# Shaping a minibinder for an iron-containing redox enzyme

A proline set within a helix is the landmark of this site on a bacterial iron-containing redox enzyme family protein. Around it lie valine, leucine and alanine side chains, bordered by charged residues. All structures here are computed, and each outcome reflects a prediction about the interface rather than a measurement of binding.

Target sequence: MRNQTIEAALAKNSHREQLIKHRFFEVVDEKAFSRDQAELVLGQWWHPLHYFPTFLGKLIAVCPQMEMKTAVTHILNQEVGEGDPARAHERFFIQTMTDAGFTKAGVSEADMTPATRRLIDGYQRSTDSHLTGLGFLYGTEVADLTMVAKLGKLVRRTTGLKALPWVDIHVKQEPDHVETAGHTMGLAYTDEELATITRGAEEMWQLWVGFFEELRNRVV

Starting binder, 63 residues: SKKVAKQKSSVDKQLSLIKQFHGVDFDDINEDELEDEDRDNLKVFKARLKEMRERLKELEAAE

Predicted structure:
Amino acid sequence: MRNQTIEAALAKNSHREQLIKHRFFEVVDEKAFSRDQAELVLGQWWHPLHYFPTFLGKLIAVCPQMEMKTAVTHILNQEVGEGDPARAHERFFIQTMTDAGFTKAGVSEADMTPATRRLIDGYQRSTDSHLTGLGFLYGTEVADLTMVAKLGKLVRRTTGLKALPWVDIHVKQEPDHVETAGHTMGLAYTDEELATITRGAEEMWQLWVGFFEELRNRVV
Amino acid sequence: SKKVAKQKSSVDKQLSLIKQFHGVDFDDINEDELEDEDRDNLKVFKARLKEMRERLKELEAAE
Repeated sequence: MRNQTIEAALAKNSHREQLIKHRFFEVVDEKAFSRDQAELVLGQWWHPLHYFPTFLGKLIAVCPQMEMKTAVTHILNQEVGEGDPARAHERFFIQTMTDAGFTKAGVSEADMTPATRRLIDGYQRSTDSHLTGLGFLYGTEVADLTMVAKLGKLVRRTTGLKALPWVDIHVKQEPDHVETAGHTMGLAYTDEELATITRGAEEMWQLWVGFFEELRNRVV
Repeated sequence: SKKVAKQKSSVDKQLSLIKQFHGVDFDDINEDELEDEDRDNLKVFKARLKEMRERLKELEAAE
């Protein structure tokens, strides 16, 4: 049975709202970015995108229930290309952005900013506990579509391009990822276990808020 | 039933995701005011929602 109480509570969480309504997204709506500024944003975005399959693999390894493993594996399978590595989301990202005129070095070889490093370190630590890791996963999936769409808007405004395959695949697949991650939220948990999942999601949203705050400071 | 309740929950989750993305309830979206990209994204979300609601009707009819 799915636990709709935790999902409903997380939908009202102030850290989730802070991320979804981050002022960086208003900057994207209001200002023209230079190509260098857009490339800086994309180069930082690449880091969590690059790590995410590793995060999912580690999460599968620590999940004690098959229902959890099956859900996380479904998401991982799409992230790595469903049997074809040329279709991995990271490769779509690099190809999409180089086709848009950004350099490969700028979008996939940039050094991490301190906030980006903290975000990656958070994903790395999150799999010390499957409950914290599931909170990170669910929290990521419910916010991801908003974040990806804003990156798409940034790129379209900066370059004039309309077709962005990396953005398009996420718009199509992310509702399924959200539902799949939600299946793990509906399993039987104690109150303490639910609290651990909740704190994981909150930590993940706070790390992303920091990520976008640092980006905002660098492009404003 | 359990299947119907699960499908109703899935529909509610899709509506919640649409609301988060567009900033207003699905029924209140003014499509004429959307930028082209947001309108194209809404078409994808609508198609998924339509399929989910058709599935719900099938499940309700089977019970």

The binder presents two helices joined by a loop. Leu17 on its first helix and Arg48 on its second both rest against that proline, target Pro175. Each candidate is made from, and compared with, the current lead, initially the starting binder. Mutations always refer to the binder.

## 1. Ser10→Tyr/Glu37→Asn/Val44→Tyr

Ser10→Tyr/Glu37→Asn/Val44→Tyr ranks worse. Tyr10, on the first helix, keeps the hydrogen bond to target Glu179. On the second helix, Asn37 still meets target Arg156 but lacks a complementary charge, while Tyr44 extends from target Val171 to Lys172. Lost charge or added bulk may be responsible, but the effects cannot be separated.

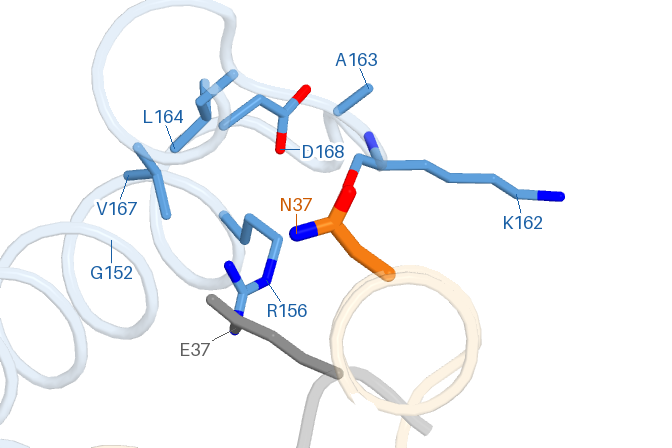
Glu37→Asn, with the old side chain gray, the new one orange, and target residues including Arg156, Lys162 and Asp168 blue. In every panel, a dashed line is a polar contact in that particular model; the text counts only contacts that most of the models share.

## 2. Glu35→Lys

Glu35→Lys is predicted to be severely damaging. The original glutamate, in the binder's loop, forms salt bridges with target Lys153 and Arg157, and the variant cannot be placed reliably on the target. Reversing the charge probably turns attraction into repulsion.

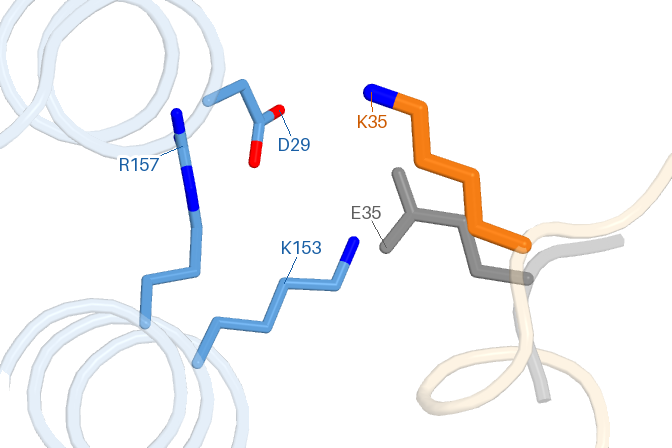
Glu35→Lys, with target Asp29, Lys153 and Arg157.

## 3. Gln20→Ser/Glu37→Ser/Arg48→Leu

The candidate Gln20→Ser/Glu37→Ser/Arg48→Leu ranks far worse. In the current lead, Gln20 hydrogen-bonds to target Arg16 and the Val142 backbone, Glu37 lies against target Arg156, and Arg48 pairs with target Glu179. Shorter, uncharged replacements may remove too much at once, though there is no dependable complex to inspect.

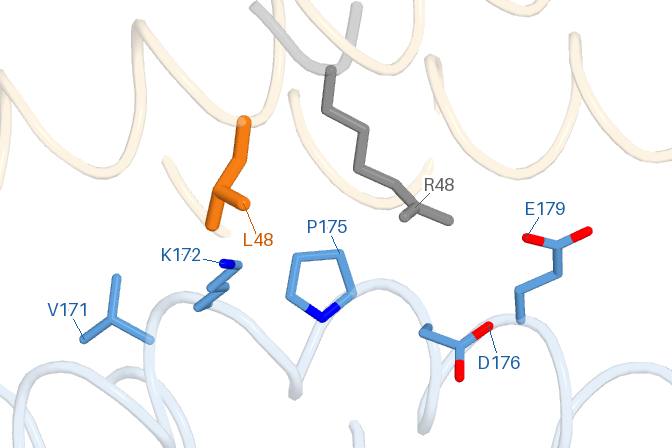
Arg48→Leu, with target residues including Pro175, Asp176 and Glu179.

## 4. Ser10→Asn/Leu17→His/Glu37→Asp

Together, Ser10→Asn/Leu17→His/Glu37→Asp are predicted to be damaging. Asn10 loses the hydrogen bond to target Glu179, and His17 puts a polar ring among nonpolar target Leu145, Pro175 and Val178. Asp37 gains a salt bridge to target Arg156 but also approaches the target's negatively charged Asp168. Each mutation has a plausible cost, so none can be singled out.

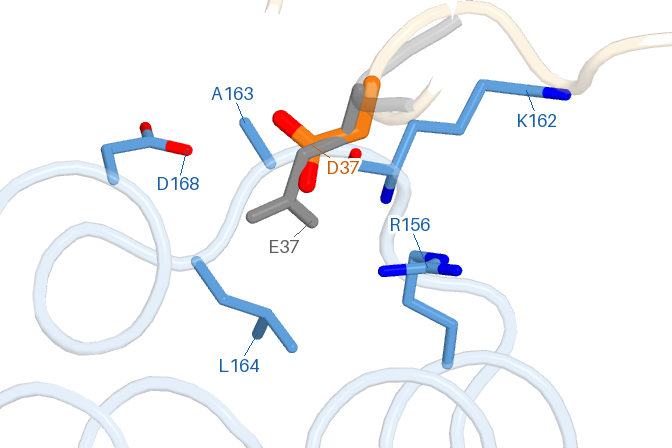
Glu37→Asp near target Arg156, Lys162 and Asp168, with the old binder overlaid on the new pose.

## 5. Phe45→Ile

With Phe45→Ile alone, the design ranks far worse. The phenylalanine reaches from the second helix to target Leu145 and Val171, whereas the variant yields no trustworthy arrangement. Isoleucine is also hydrophobic, so shape is a likelier cause: it branches next to the backbone and may fit this helical position poorly.

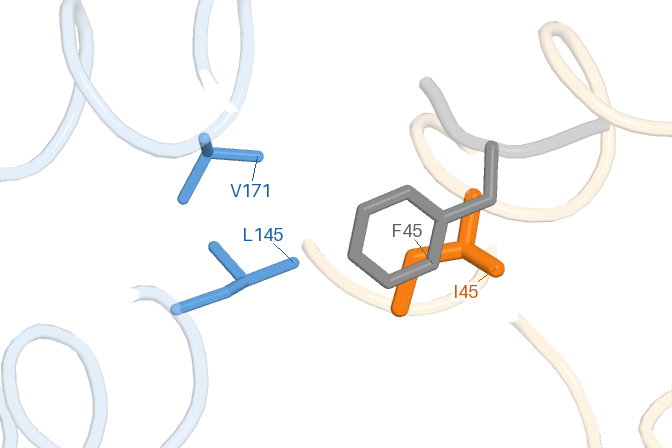
Phe45→Ile near target Leu145 and Val171, with the variant overlaid on the earlier design's pose.

## 6. Asn41→Tyr

Asn41→Tyr is predicted to be tolerated, ranking about level with the current lead. This second-helix position keeps its contact with target Val171, and the ring also reaches target Ala149 and Val167. Binder Phe45, however, loses Val171, and binder Glu35 loses target Arg157. Gains and losses may cancel, and the mutation is not kept.

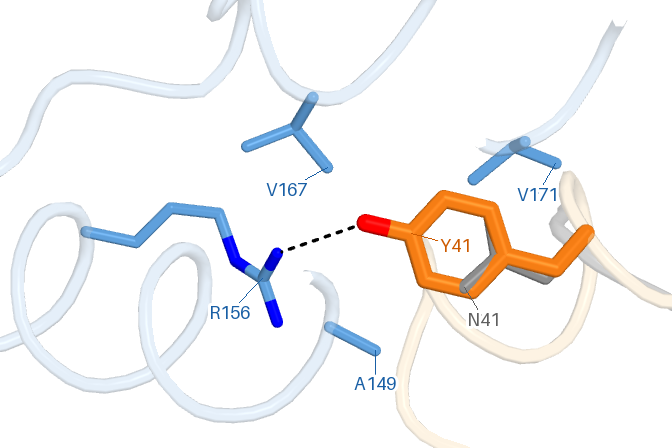
Asn41→Tyr, with target Ala149, Arg156, Val167 and Val171.

## 7. Leu17→Phe/Val44→Thr/Arg48→Phe

A far worse ranking follows Leu17→Phe/Val44→Thr/Arg48→Phe. The original residues cover target Leu145, Val171 and Pro175. Two rigid rings could crowd the proline, while threonine would bring a hydroxyl to nonpolar Val171. These remain guesses, since the variant's placement is uncertain.

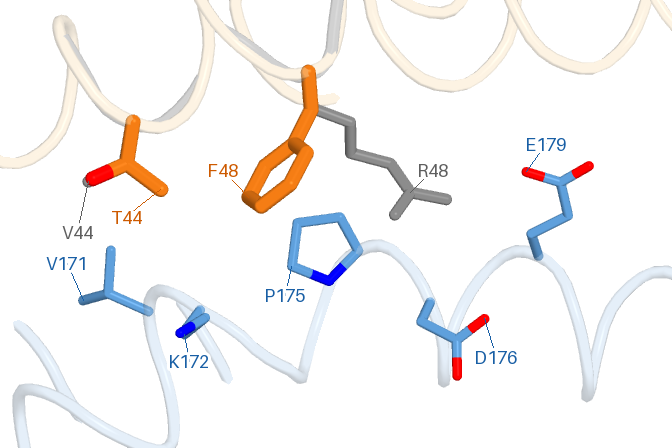
Arg48→Phe and Val44→Thr near target Val171, Pro175 and Glu179, with the variant overlaid on the earlier design's pose.

## 8. Arg48→Lys

Arg48→Lys leaves the ranking essentially unchanged. Arginine touches target Pro175 and Asp176 and pairs with Glu179, while lysine holds no consistent contact. Binder Lys13 now pairs with Glu179, and binder Gln14 meets Pro175, which suggests that the first helix can compensate. The current lead retains arginine.

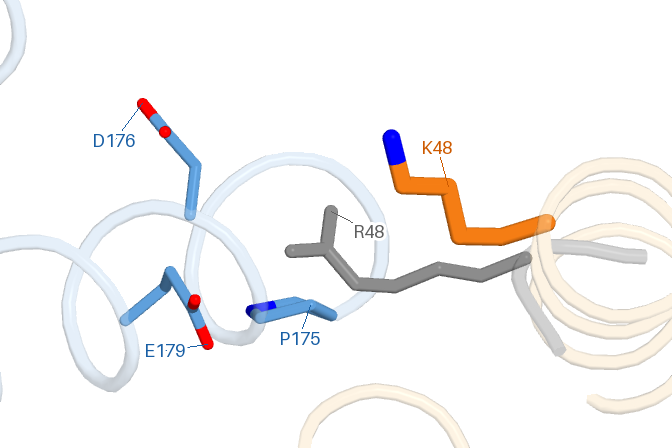
Arg48→Lys, with target Pro175, Asp176 and Glu179.

## 9. Leu17→Tyr

Leu17→Tyr ranks worse. Tyrosine keeps leucine's contacts with target Leu145 and Pro175 and adds Val178, but binder Phae45 loses target Val171. The larger, more polar side chain may disturb neighboring packing, so reaching more of the target need not mean fitting it better.

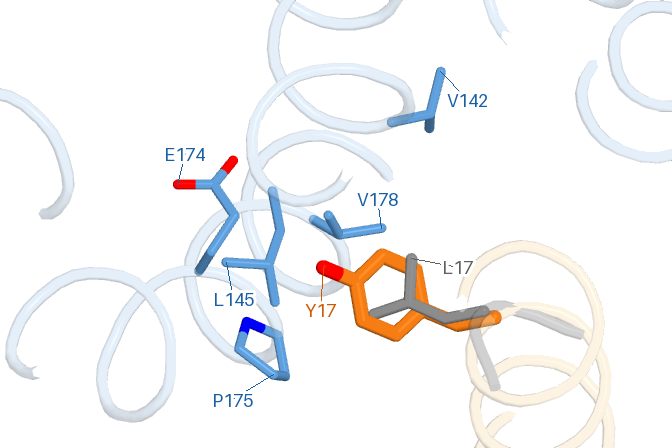
Leu17→Tyr, with target residues including Leu145, Pro175 and Val178.

## 10. Arg48→Tyr

The mutation Arg48→Tyr is predicted to be damaging. The ring leaves arginine's partners for target Val171 and Lys172, and the binder shifts. Its Phe21 loses target Leu145, and its Asn41 loses target Val171. Because lysine also gives up the salt bridge and is tolerated, this displacement is the more plausible cause.

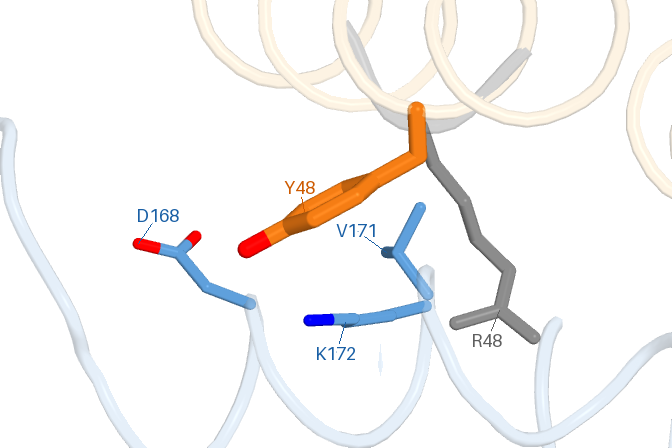
Arg48→Tyr near target Asp168, Val171 and Lys172, with the old binder overlaid on the new pose.

## 11. Ser9→Thr/Leu17→Phe/Glu35→Gln

Ser9→Thr/Leu17→Phe/Glu35→Gln ranks far worse, and no convincing complex emerges. Binder Ser9 has no regular target partner to lose. Neutral Gln35 cannot form salt bridges with target Lys153 and Arg157, and Phe17 may be too bulky beside target Pro175. Either could contribute.

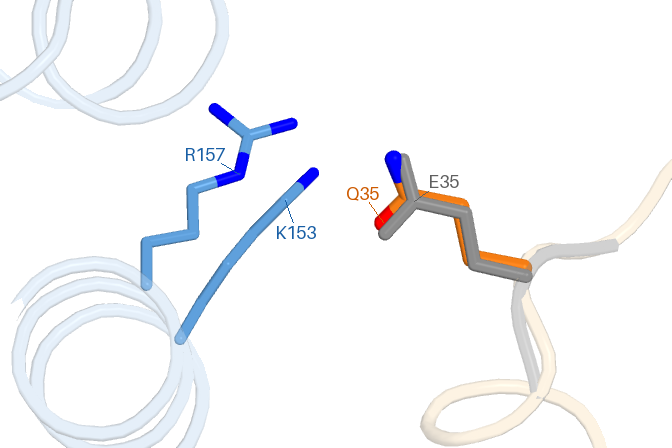
Glu35→Gln near target Lys153 and Arg157, with the variant overlaid on the earlier design's pose.

## 12. Ser9→Gln/Ser10→Lys/Gln20→Met

The combination Ser9→Gln/Ser10→Lys/Gln20→Met is predicted to be tolerated, with little change in rank. Gln9 grazes target Glu7, and Lys10 replaces the hydrogen bond to target Glu179 with a salt bridge. Met20 trades glutamine's side-chain hydrogen bonds for packing against target Val142 and Ala143. The exchanges appear to balance, and none is carried forward.

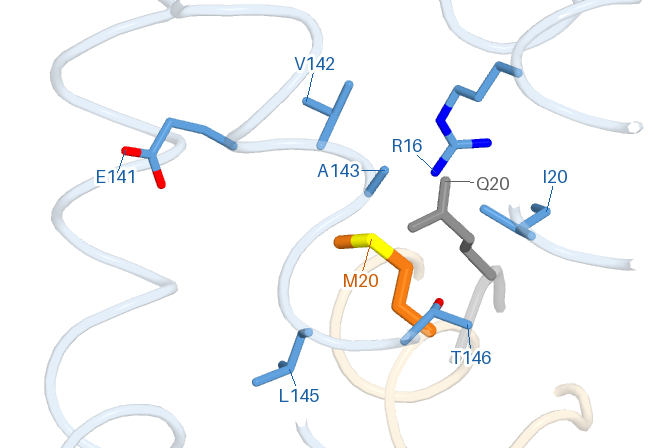
Gln20→Met, with target residues including Arg16, Val142, Ala143 and Thr146.

## 13. Asp40→Lys

Asp40→Lys ranks far better. The aspartate on the second helix has no lasting target contact, whereas lysine forms a salt bridge with target Asp168. A long, positive side chain probably turns an unfavorable pairing of charges into an attractive one. Elsewhere, binder Phe21 gains target Val167, while binder Glu35 loses target Arg157. This candidate becomes the current lead.

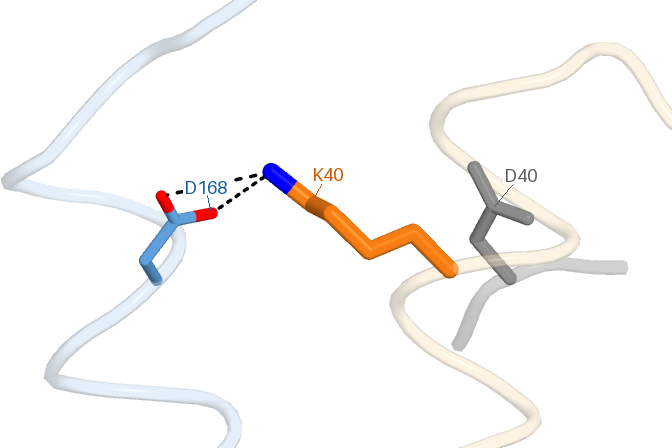
Asp40→Lys, with target Asp168.

## 14. Phe45→Leu/Arg48→Lys/Met52→Tyr

Phe45→Leu/Arg48→Lys/Met52→Tyr is predicted to be advantageous. Leu45 keeps target Val171 but gives up Leu145 and Pro175. Lys48 touches target Pro175, as arginine does in the current lead, and Tyr52 brushes target Pro175 and Glu179 where methionine has no steady partner.

On the first helix, binder Lys13, Gln14 and Leu17 gain contacts with target Val178, Pro175 and Glu174, respectively. That helix may be settling more snugly, although no single mutation can take the credit. All three join Lys40 in the current lead.

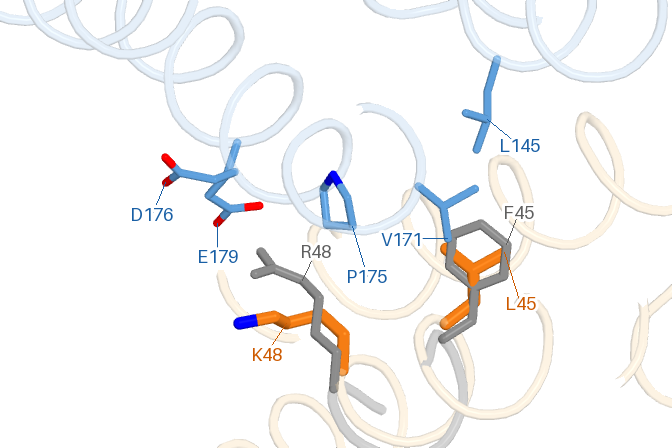
Phe45→Leu and Arg48→Lys, with target residues including Leu145, Val171 and Pro175.

## 15. Lys40→His

With Lys40→His, the design ranks far worse. The salt bridge to target Asp168 dwindles to a faint contact, presumably because histidine is shorter and mostly uncharged at neutral pH. Binder Glu35 regains its salt bridges with target Lys153 and Arg157, but that does not rescue the ranking. Lysine stays.

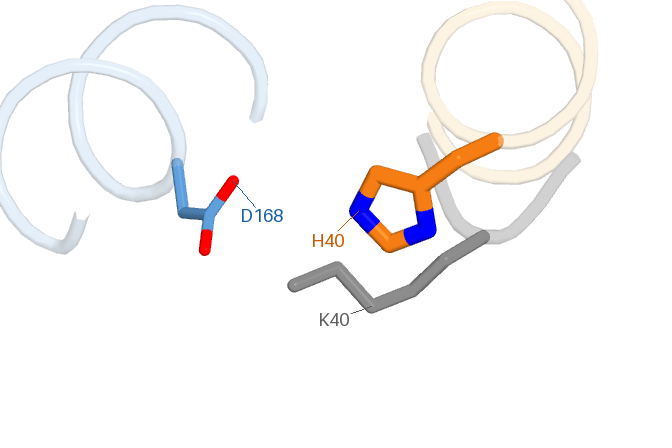
Lys40→His, with target Asp168.

## 16. Arg39→Lys

Arg39→Lys ranks about the same and is not adopted. Neither side chain engages the target consistently from this second-helix position, and the charge is preserved, which probably explains the lack of effect.

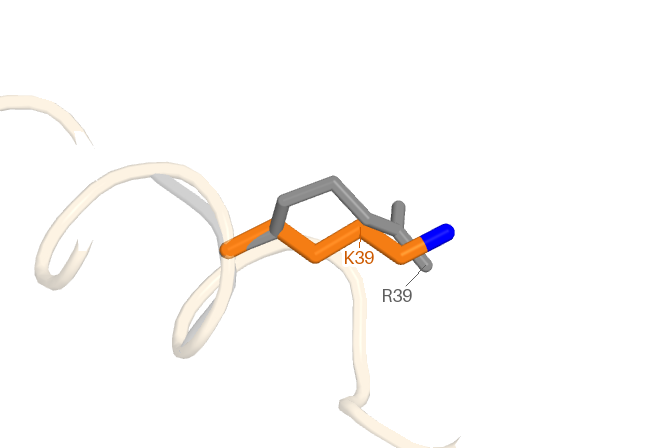
Arg39→Lys, with no target residue near enough to be drawn.

## 17. Phe21→His

Phe21→His is predicted to be highly damaging. From the first helix, phenylalanine spans target Leu145, Ala149, Val167 and Val171, while histidine retains only Leu145. Binder Lys13 and Leu17 also lose packing. A smaller, polar ring appears poorly suited to this hydrophobic patch, and phenylalanine is retained.

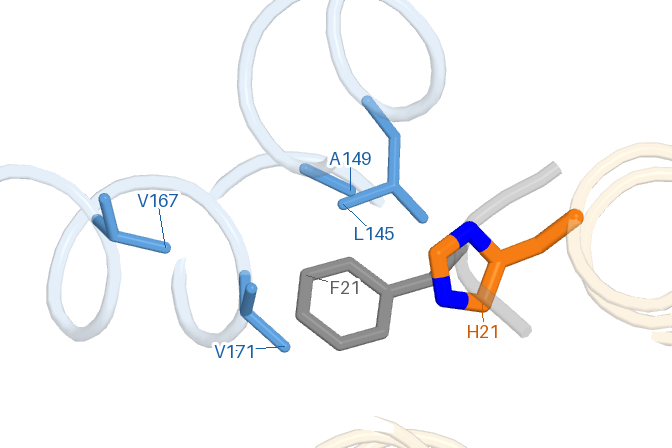
Phe21→His, with target Leu145, Ala149, Val167 and Val171.

## What this target wants from a binder

The best design overall is candidate 14, carrying Asp40→Lys/Phe45→Leu/Arg48→Lys/Met52→Tyr. It ranks far better than the start, and its interface is predicted with confidence.

Its sequence: SKKVAKQKSSVDKQLSLIKQFHGVDFDDINEDELEDEDRKNLKVLKAKLKEYRERLKELEAAE

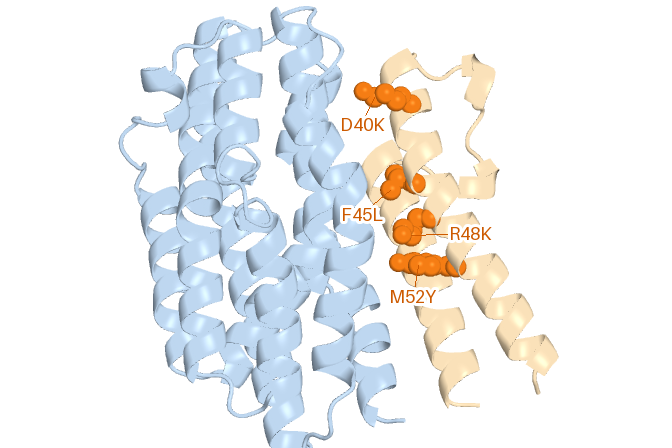
The whole final complex, with the target pale blue, the binder pale orange, and side chains that differ from the start as orange spheres.

The predictions favor a hydrophobic center, with binder Phe21 over target Leu145, Ala149, Val167 and Val171, and binder Leu17 against target Leu145 and Pro175. Binder Asn41, Val44 and Leu45 gather around target Val171. Position 45 accepts phenylalanine or, alongside other mutations, leucine, while position 48 suits a flexible, positive lysine or arginine.

Around that center, they favor complementary charge, most clearly binder Lys40 opposite target Asp168. Binder Ser10, Lys13, Gln20 and Asp38 add polar links to target Glu179, Glu7, Thr146 and Arg156, respectively, though their individual importance is untested.

Single mutations argue against histidine at binder position 21, aspartate or histidine at 40, tyrosine at 17 or 48, and isoleucine at 45. Lysine at 35 is also strongly disfavored in the starting binder, even though Glu35 has no steady contact in the best design. Overall, the predictions favor well-fitted nonpolar side chains and matched charges over extra bulk in the center of the interface.